The target is a DUF465 domain-containing protein from Nitrobacteraceae.

Target sequence: MKLHWALNEIARIPGQIRAQEREIHMLQRAGVATISAELPLSRMRAKVDDLCRERDALRKAASRQAIGPVDIQRT

Starting minibinder sequence: DPMLPLLGVLYRHTKRIIALDKEALTASAQEMADTLPFAKAFAEGVTKFLKKAKKTLKLSKKQKKAIKKIEKALKKLKKARKKLAKRYKAVS

The two are predicted to dock like this:
């Protein structure tokens, strides 16, 4: 997976997580079962963790290729 | 109006549970067994919530319309649950 794709997904998924959390809160207020929303939320959180690990690995690899401490400092 | 967004969430999730019951018709016996109590508990919870809201609140025209949509979806869910229960009994 390339770094640019991982960064796009890391930027996108937290919004989906927050939307799912809001729906869980609404279901809880209505006193209805939340399992239909909790499993997708758990999967989204695990995916973000995996993507962050991939991002860190790709950035470490890029630093070893002398892409430059200058480029890293600008971020 | 905080009630109207909540009714929208209940409608969307009722449709999601209908879809889960339909997908379970071609799933393993274990998945059918897991799905049936979730669908039942969800339908009972929504039914109790709607009965309480109609009893205790002065509902707007929009809120009444949203409740009717959910009630129609609950009828579809009841049919899907019956079909899944029948299928589960046949394969278990």
């Amino acid at each position: 997976m390339k770094l640019h794709w991982a960064l796009n997904e890391i930027a996108r998924i937290p919004g989906q997580i927050r939307a799912q959390e809001r729906e869980i809160h609404m279901l809880q207020r209505a006193g209805v079962a939340t399992i239909s929303a909790e499993l997708p939320l758990s999967r989204m959180r695990a995916k973000v963790d995996d993507l962050c690990r991939e991002r860190d690995a790709l950035r470490k690899a890029a630093s070893r290729q002398a892409i430059g401490p200058v480029d890293i400092q600008r971020t | 109006d905080p009630m109207l967004p909540l009714l929208g969430v209940l409608y969307r999730h009722t449709k999601r549970i209908i879809a889960l019951d339909k997908e379970a018709l071609t799933a393993s016996a274990q998945e059918m067994a897991d799905t049936l109590p979730f669908a039942k508990a969800f339908a009972e919870g929504v039914t109790k919530f709607l009965k309480k809201a109609k009893k205790t609140l002065k509902l707007s025209k929009k809120q009444k319309k949203a409740i009717k949509k959910i009630e129609k979806a609950l009828k579809k869910l009841k049919k899907a649950r019956k079909k899944l229960a029948k299928r589960y009994k046949a394969v278990s």

Every structure and binding effect described here is predicted by computation, not measured.

## Round 1: positions 38 and 45

Problem: In the binder's second helix, F38 packs against target I35, and G45 grazes target G31 and V32. What follows from F to W at position 38 with G to I at position 45?

Solution: The pair ranks worse and is dropped. No reliable pose emerges. Either larger side chain may crowd the target's loop, but their effects cannot be separated.

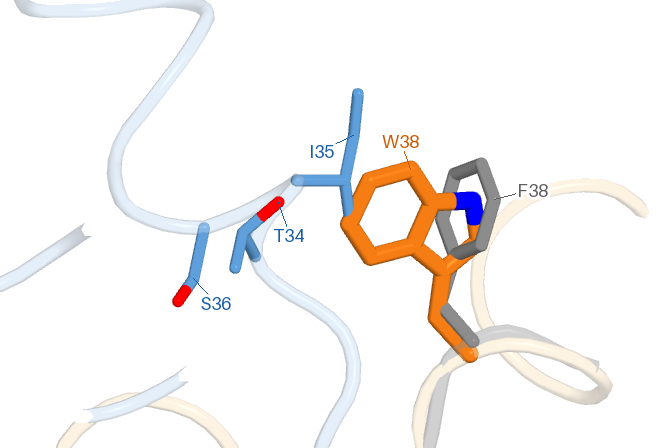
F to W at position 38, overlaid on the parent pose near target T34, I35 and S36, with the old side chain gray, the new orange and target residues blue. Each close-up shows one of several predicted models, with close polar atoms joined by dashes; a bond that most other predictions lack is treated as absent in the text.

## Round 2: positions 38 and 42

Problem: Binder F38 and F42 rest on target I35 and V32, respectively. How does F to M at position 38 with F to R at position 42 fare?

Solution: The calculation disfavors it, so the parent sequence stays. The binder's placement becomes uncertain. A charge beside nonpolar V32 is a plausible cost, though methionine may contribute.

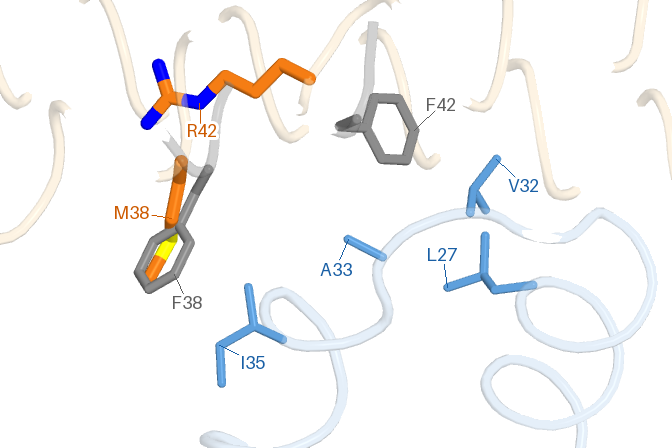
F to M at position 38 and F to R at position 42, overlaid on the parent pose near target V32 and I35.

## Round 3: position 5

Problem: P5, early in the binder's first helix, only brushes target M26. Does P to V at position 5 matter?

Solution: The ranking hardly moves, and proline is kept. Valine packs against M26, apparently without adding much.

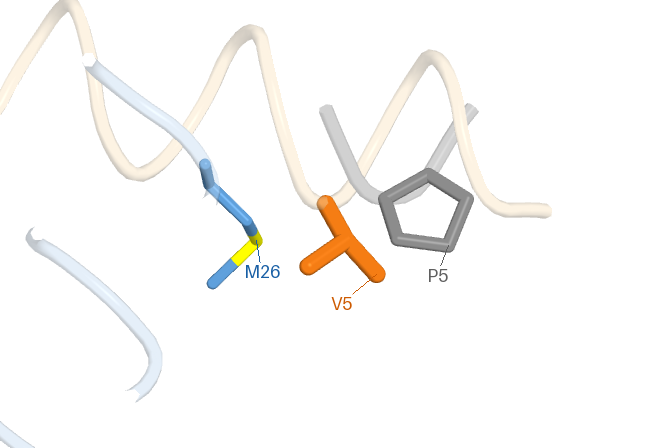
P to V at position 5, beside target M26.

## Round 4: position 46

Problem: V46, in the binder's second helix, sits against target V32. What does V to A at position 46 do?

Solution: The variant is predicted to bind worse, so valine stays. There is no dependable pose, but alanine is probably too short to maintain the hydrophobic packing.

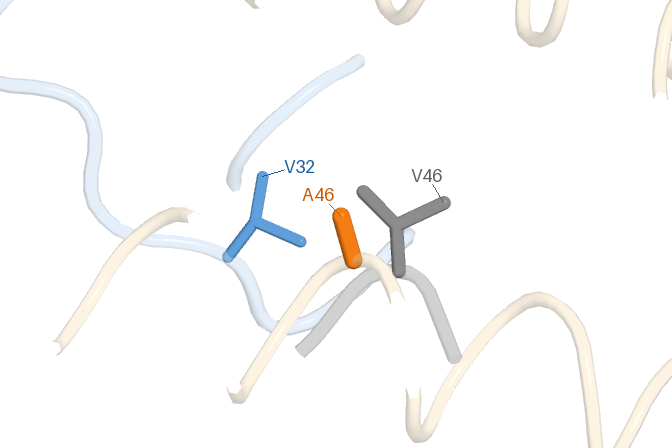
V to A at position 46, beside target V32.

## Round 5: position 10

Problem: L10, in the binder's first helix, contacts target A30 and V32. How does L to I at position 10 compare?

Solution: It ranks about level with the parent sequence, which is retained. Isoleucine only skims target L27, so the contacts do not explain why it is tolerated.

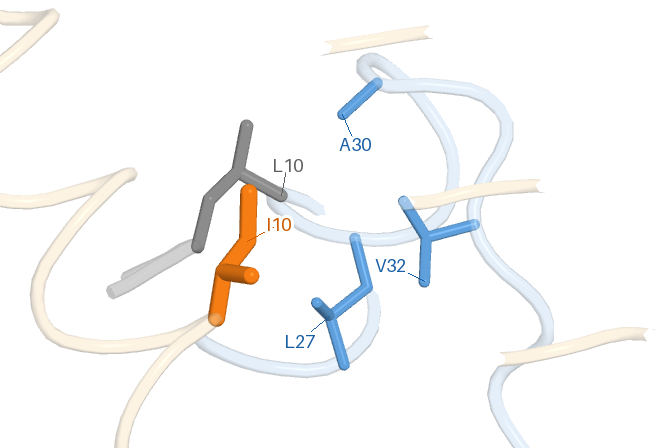
L to I at position 10, near target L27, A30 and V32.

## Round 6: position 10

Problem: Binder L10 still lies against target A30 and V32. What about L to Y at position 10?

Solution: Tyrosine is disfavored by the calculation and set aside. The complex cannot be modelled with confidence. This site may accept leucine-sized aliphatic groups more readily than a large ring with a polar tip.

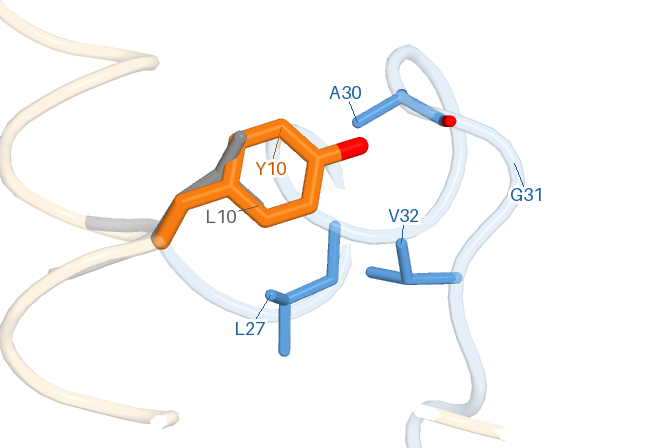
L to Y at position 10, overlaid on the parent pose near target A30 and V32.

## Round 7: position 17

Problem: I17, in the binder's first helix, lightly touches S36 in the target's loop. What is the effect of I to N at position 17?

Solution: The variant ranks better and becomes the parent sequence. N17 hydrogen bonds to S36, while binder H13 loses its own bond to that serine. An amide likely suits the serine's hydroxyl better than a hydrocarbon does.

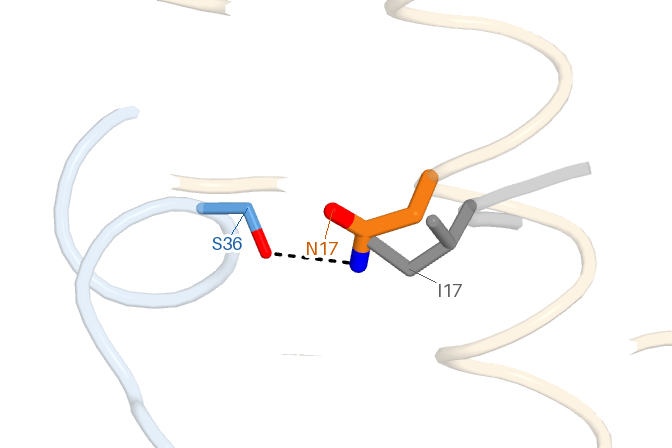
I to N at position 17, beside target S36.

## Round 8: position 16

Problem: Binder R16, originally salt-bridged to target E23, now just grazes target Q20. How does R to K at position 16 fare?

Solution: Predicted binding is essentially unchanged, and arginine remains. Lysine brushes target Q20 and E23, so one loosely engaged positive group seems to replace another.

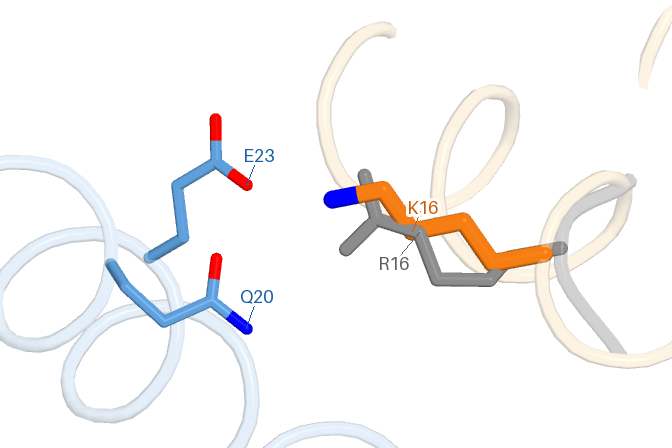
R to K at position 16, near target Q20 and E23.

## Round 9: position 38

Problem: Binder F38 leans on target I35. What happens with F to Y at position 38?

Solution: The calculation has no real preference, so the parent sequence stands. Tyrosine keeps the I35 contact, and its hydroxyl appears to add little.

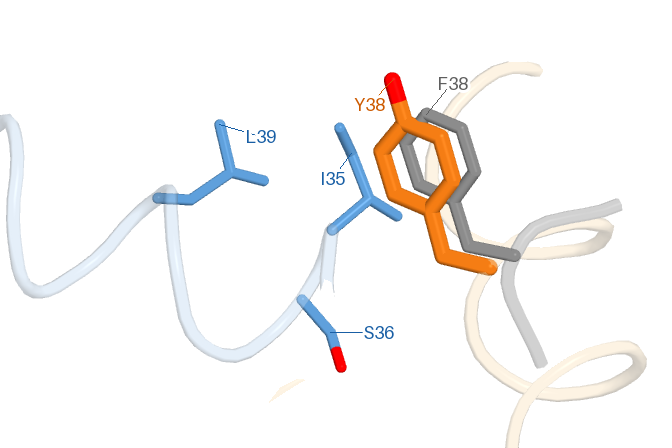
F to Y at position 38, near target I35, S36 and L39.

## Round 10: position 12

Problem: R12, in the binder's first helix, forms a salt bridge with target E23. What does R to Y at position 12 do?

Solution: This mutation ranks worse and is not kept. Tyrosine scarcely reaches E23, and losing the charge pair is the likely cost.

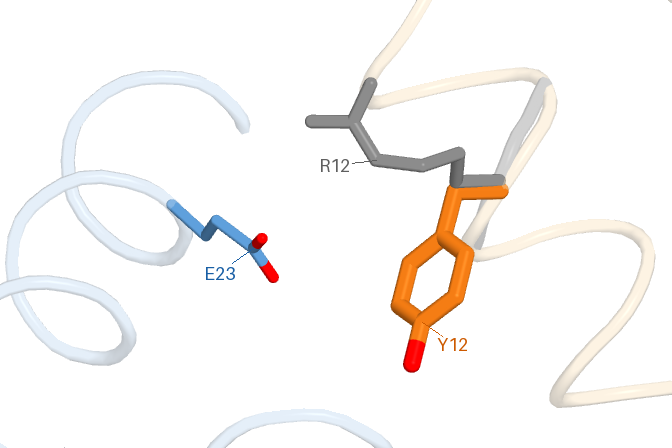
R to Y at position 12, beside target E23.

## Round 11: positions 6 and 9

Problem: Binder L6 packs against target M26 and A30, and binder V9 against target E23, M26 and L27. How does L to A at position 6 with V to L at position 9 compare?

Solution: It is predicted to bind worse, and neither mutation is kept. No trustworthy pose is available. Alanine may leave a gap, leucine may crowd the target's helix, or both.

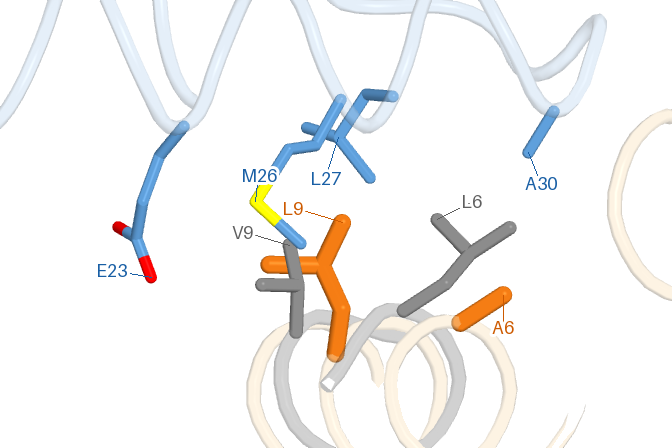
L to A at position 6 and V to L at position 9, near target E23, M26, L27 and A30.

## Round 12: position 45

Problem: Binder G45 makes glancing contact with target G31 and V32. What follows from G to K at position 45?

Solution: The variant ranks far worse, so glycine stays. Its pose is unresolved. The second helix may pass too close to the target's loop for a large side chain, which would also fit round 1.

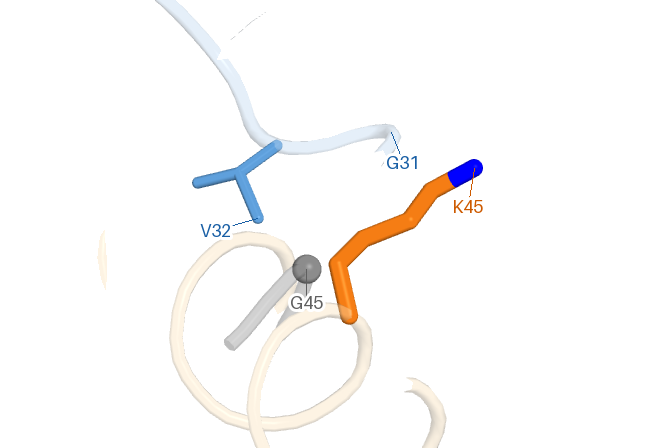
G to K at position 45, near target G31 and V32.

## Round 13: position 13

Problem: H13, in the binder's first helix, hydrogen bonds to target E23 and rests on target L27. What is the effect of H to Q at position 13?

Solution: The calculation strongly favors glutamine, which enters the parent sequence. Q13 keeps both contacts and adds a hydrogen bond to target Q20. Elsewhere, binder L20 and F38 gain packing on target P40 and S36, respectively, and binder E31 forms a salt bridge with target R43. The flexible amide, both donor and acceptor, may let the binder settle more closely.

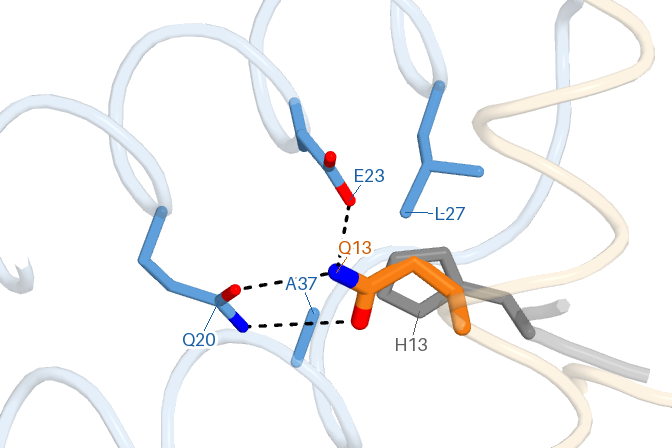
H to Q at position 13, near target Q20, E23, L27 and A37.

## Round 14: positions 17 and 38

Problem: Binder N17 hydrogen bonds to target S36, and binder F38 covers target I35 and S36. How does N to Y at position 17 with F to A at position 38 fare?

Solution: The pair is predicted to bind better, and both are carried forward. Y17 bonds to the backbone of target S36 and packs against target P40, while A38 meets target L39. The pose shifts: binder P5, L10 and Q13 gain packing on target M26, I35 and A37, respectively. Binder L6 leaves M26, and binder Q13 and F42 leave target L27. Redistributing bulk between the helices may permit this fit, but this round alone credits neither mutation.

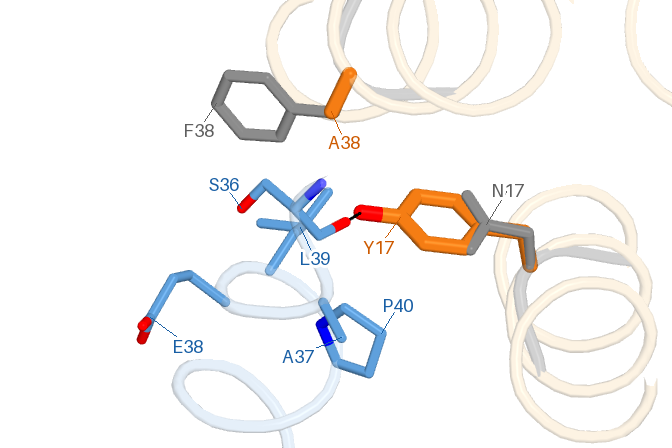
N to Y at position 17 and F to A at position 38, with the old binder overlaid on the new pose near target S36, L39 and P40.

## Round 15: position 20

Problem: L20, in the binder's first helix, lies against target L39, P40 and R43. What does L to E at position 20 do?

Solution: Glutamate ranks worse, so leucine is retained. E20 keeps P40 and forms a salt bridge with R43, but loses L39. Also gone are binder E31's bridge to R43, binder R16's bond to target Q20 and binder F49's packing on target I35. The new charge pair seems merely to displace an existing one at the expense of packing.

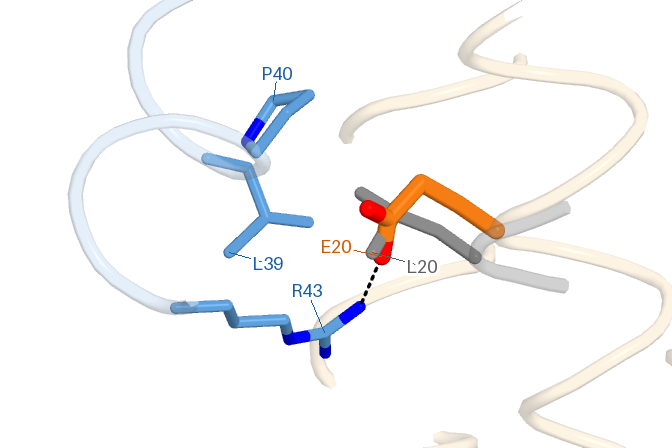
L to E at position 20, near target L39, P40 and R43.

## Round 16: positions 12 and 16

Problem: Binder R12 pairs with target E23, while binder R16 bonds to target Q20 and touches target M44. What follows from R to A at position 12 with R to E at position 16?

Solution: Predicted binding is far worse, and the parent sequence holds. Neither new residue keeps a stable target contact, and binder F49 loses target I35. Removing two positive charges and adding a negative one probably suits the area around E23 poorly.

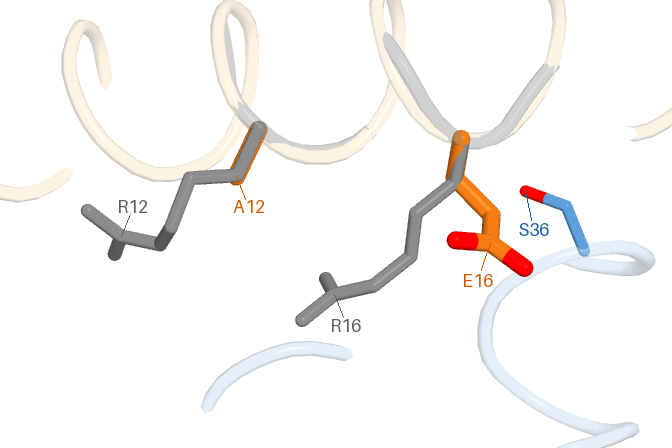
R to A at position 12 and R to E at position 16, with the old binder overlaid on the new pose and target S36 drawn.

## Round 17: positions 13 and 16

Problem: Binder Q13 bonds to target Q20 and E23 and touches A37, while binder R16 engages target Q20 and M44. How does Q to R at position 13 with R to P at position 16 compare?

Solution: The pair is heavily disfavored by the calculation and dropped. In a shifted pose, R13 packs against target L27 and A37 and bonds to target S36, whose backbone no longer bonds to binder Y17. P16 makes no lasting contact. The lost hydrogen bonds could be responsible, as could proline straining the helix.

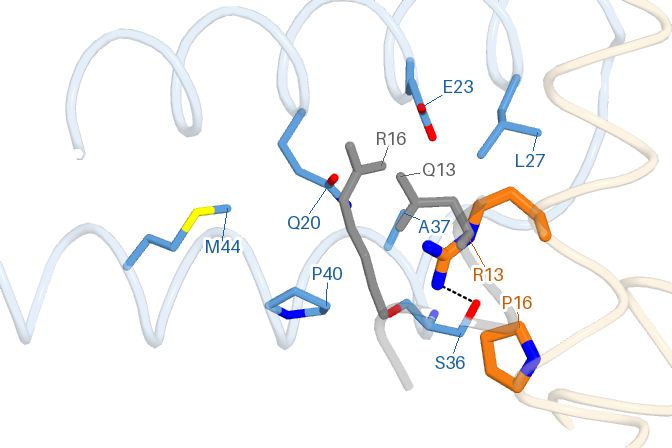
Q to R at position 13 and R to P at position 16, near target Q20, E23, S36 and M44.

## Round 18: position 17

Problem: Binder Y17 bonds to the backbone of target S36 and rests on target P40. What happens with Y to N at position 17?

Solution: The two rank about equally, and tyrosine stays. N17 bonds to S36 and the pose shifts, reversing several packing changes from round 14 and pairing the binder's own E23 with target R43. Since either residue serves here, the gain in round 14 probably owes more to alanine at position 38.

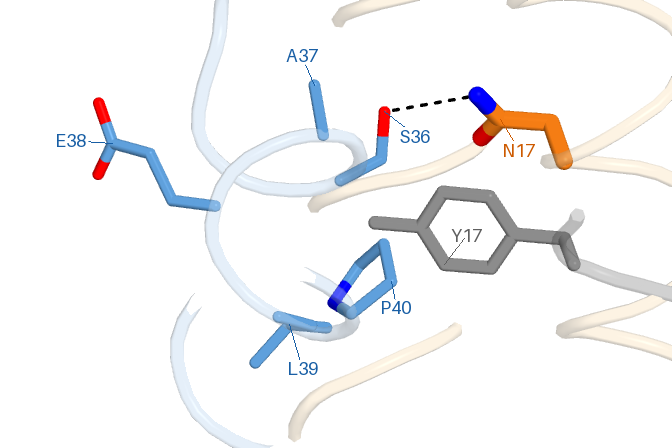
Y to N at position 17, near target S36 and P40.

## What the target wants

The best design comes from round 14 and ranks far better than the start. It carries H to Q at position 13, I to Y at position 17 and F to A at position 38.

Final sequence: DPMLPLLGVLYRQTKRYIALDKEALTASAQEMADTLPAAKAFAEGVTKFLKKAKKTLKLSKKQKKAIKKIEKALKKLKKARKKLAKRYKAVS

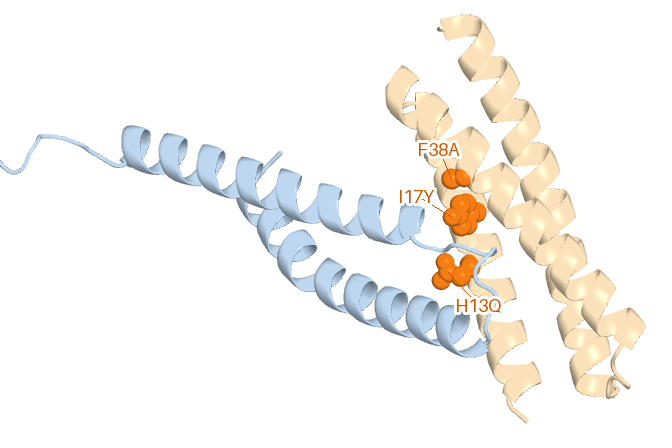
The final complex, with the target pale blue, the binder pale orange and side chains that differ from the start as orange spheres.

On the binder's first helix, the predictions favor a polar center: R12 for target E23, Q13 for target Q20 and E23, a positive residue at position 16, and tyrosine or asparagine at position 17 to bond with target S36. Around it they favor aliphatic residues, with binder L6 and V9 against the target's helix, and leucines at positions 10 and 20 against target I35 and the L39 and P40 patch, respectively.

On the second helix, binder F42, V46 and F49 supply hydrophobic cover for the target's loop at V32 and I35, while binder E31 and T35 hold target R43. Small residues appear preferable at positions 38 and 45.

The predictions argue against lysine at binder position 45, tyrosine at 10 or 12, alanine at 46 and glutamate at 20. Glutamate and proline at position 16 are also suspect, though each appears only alongside another mutation.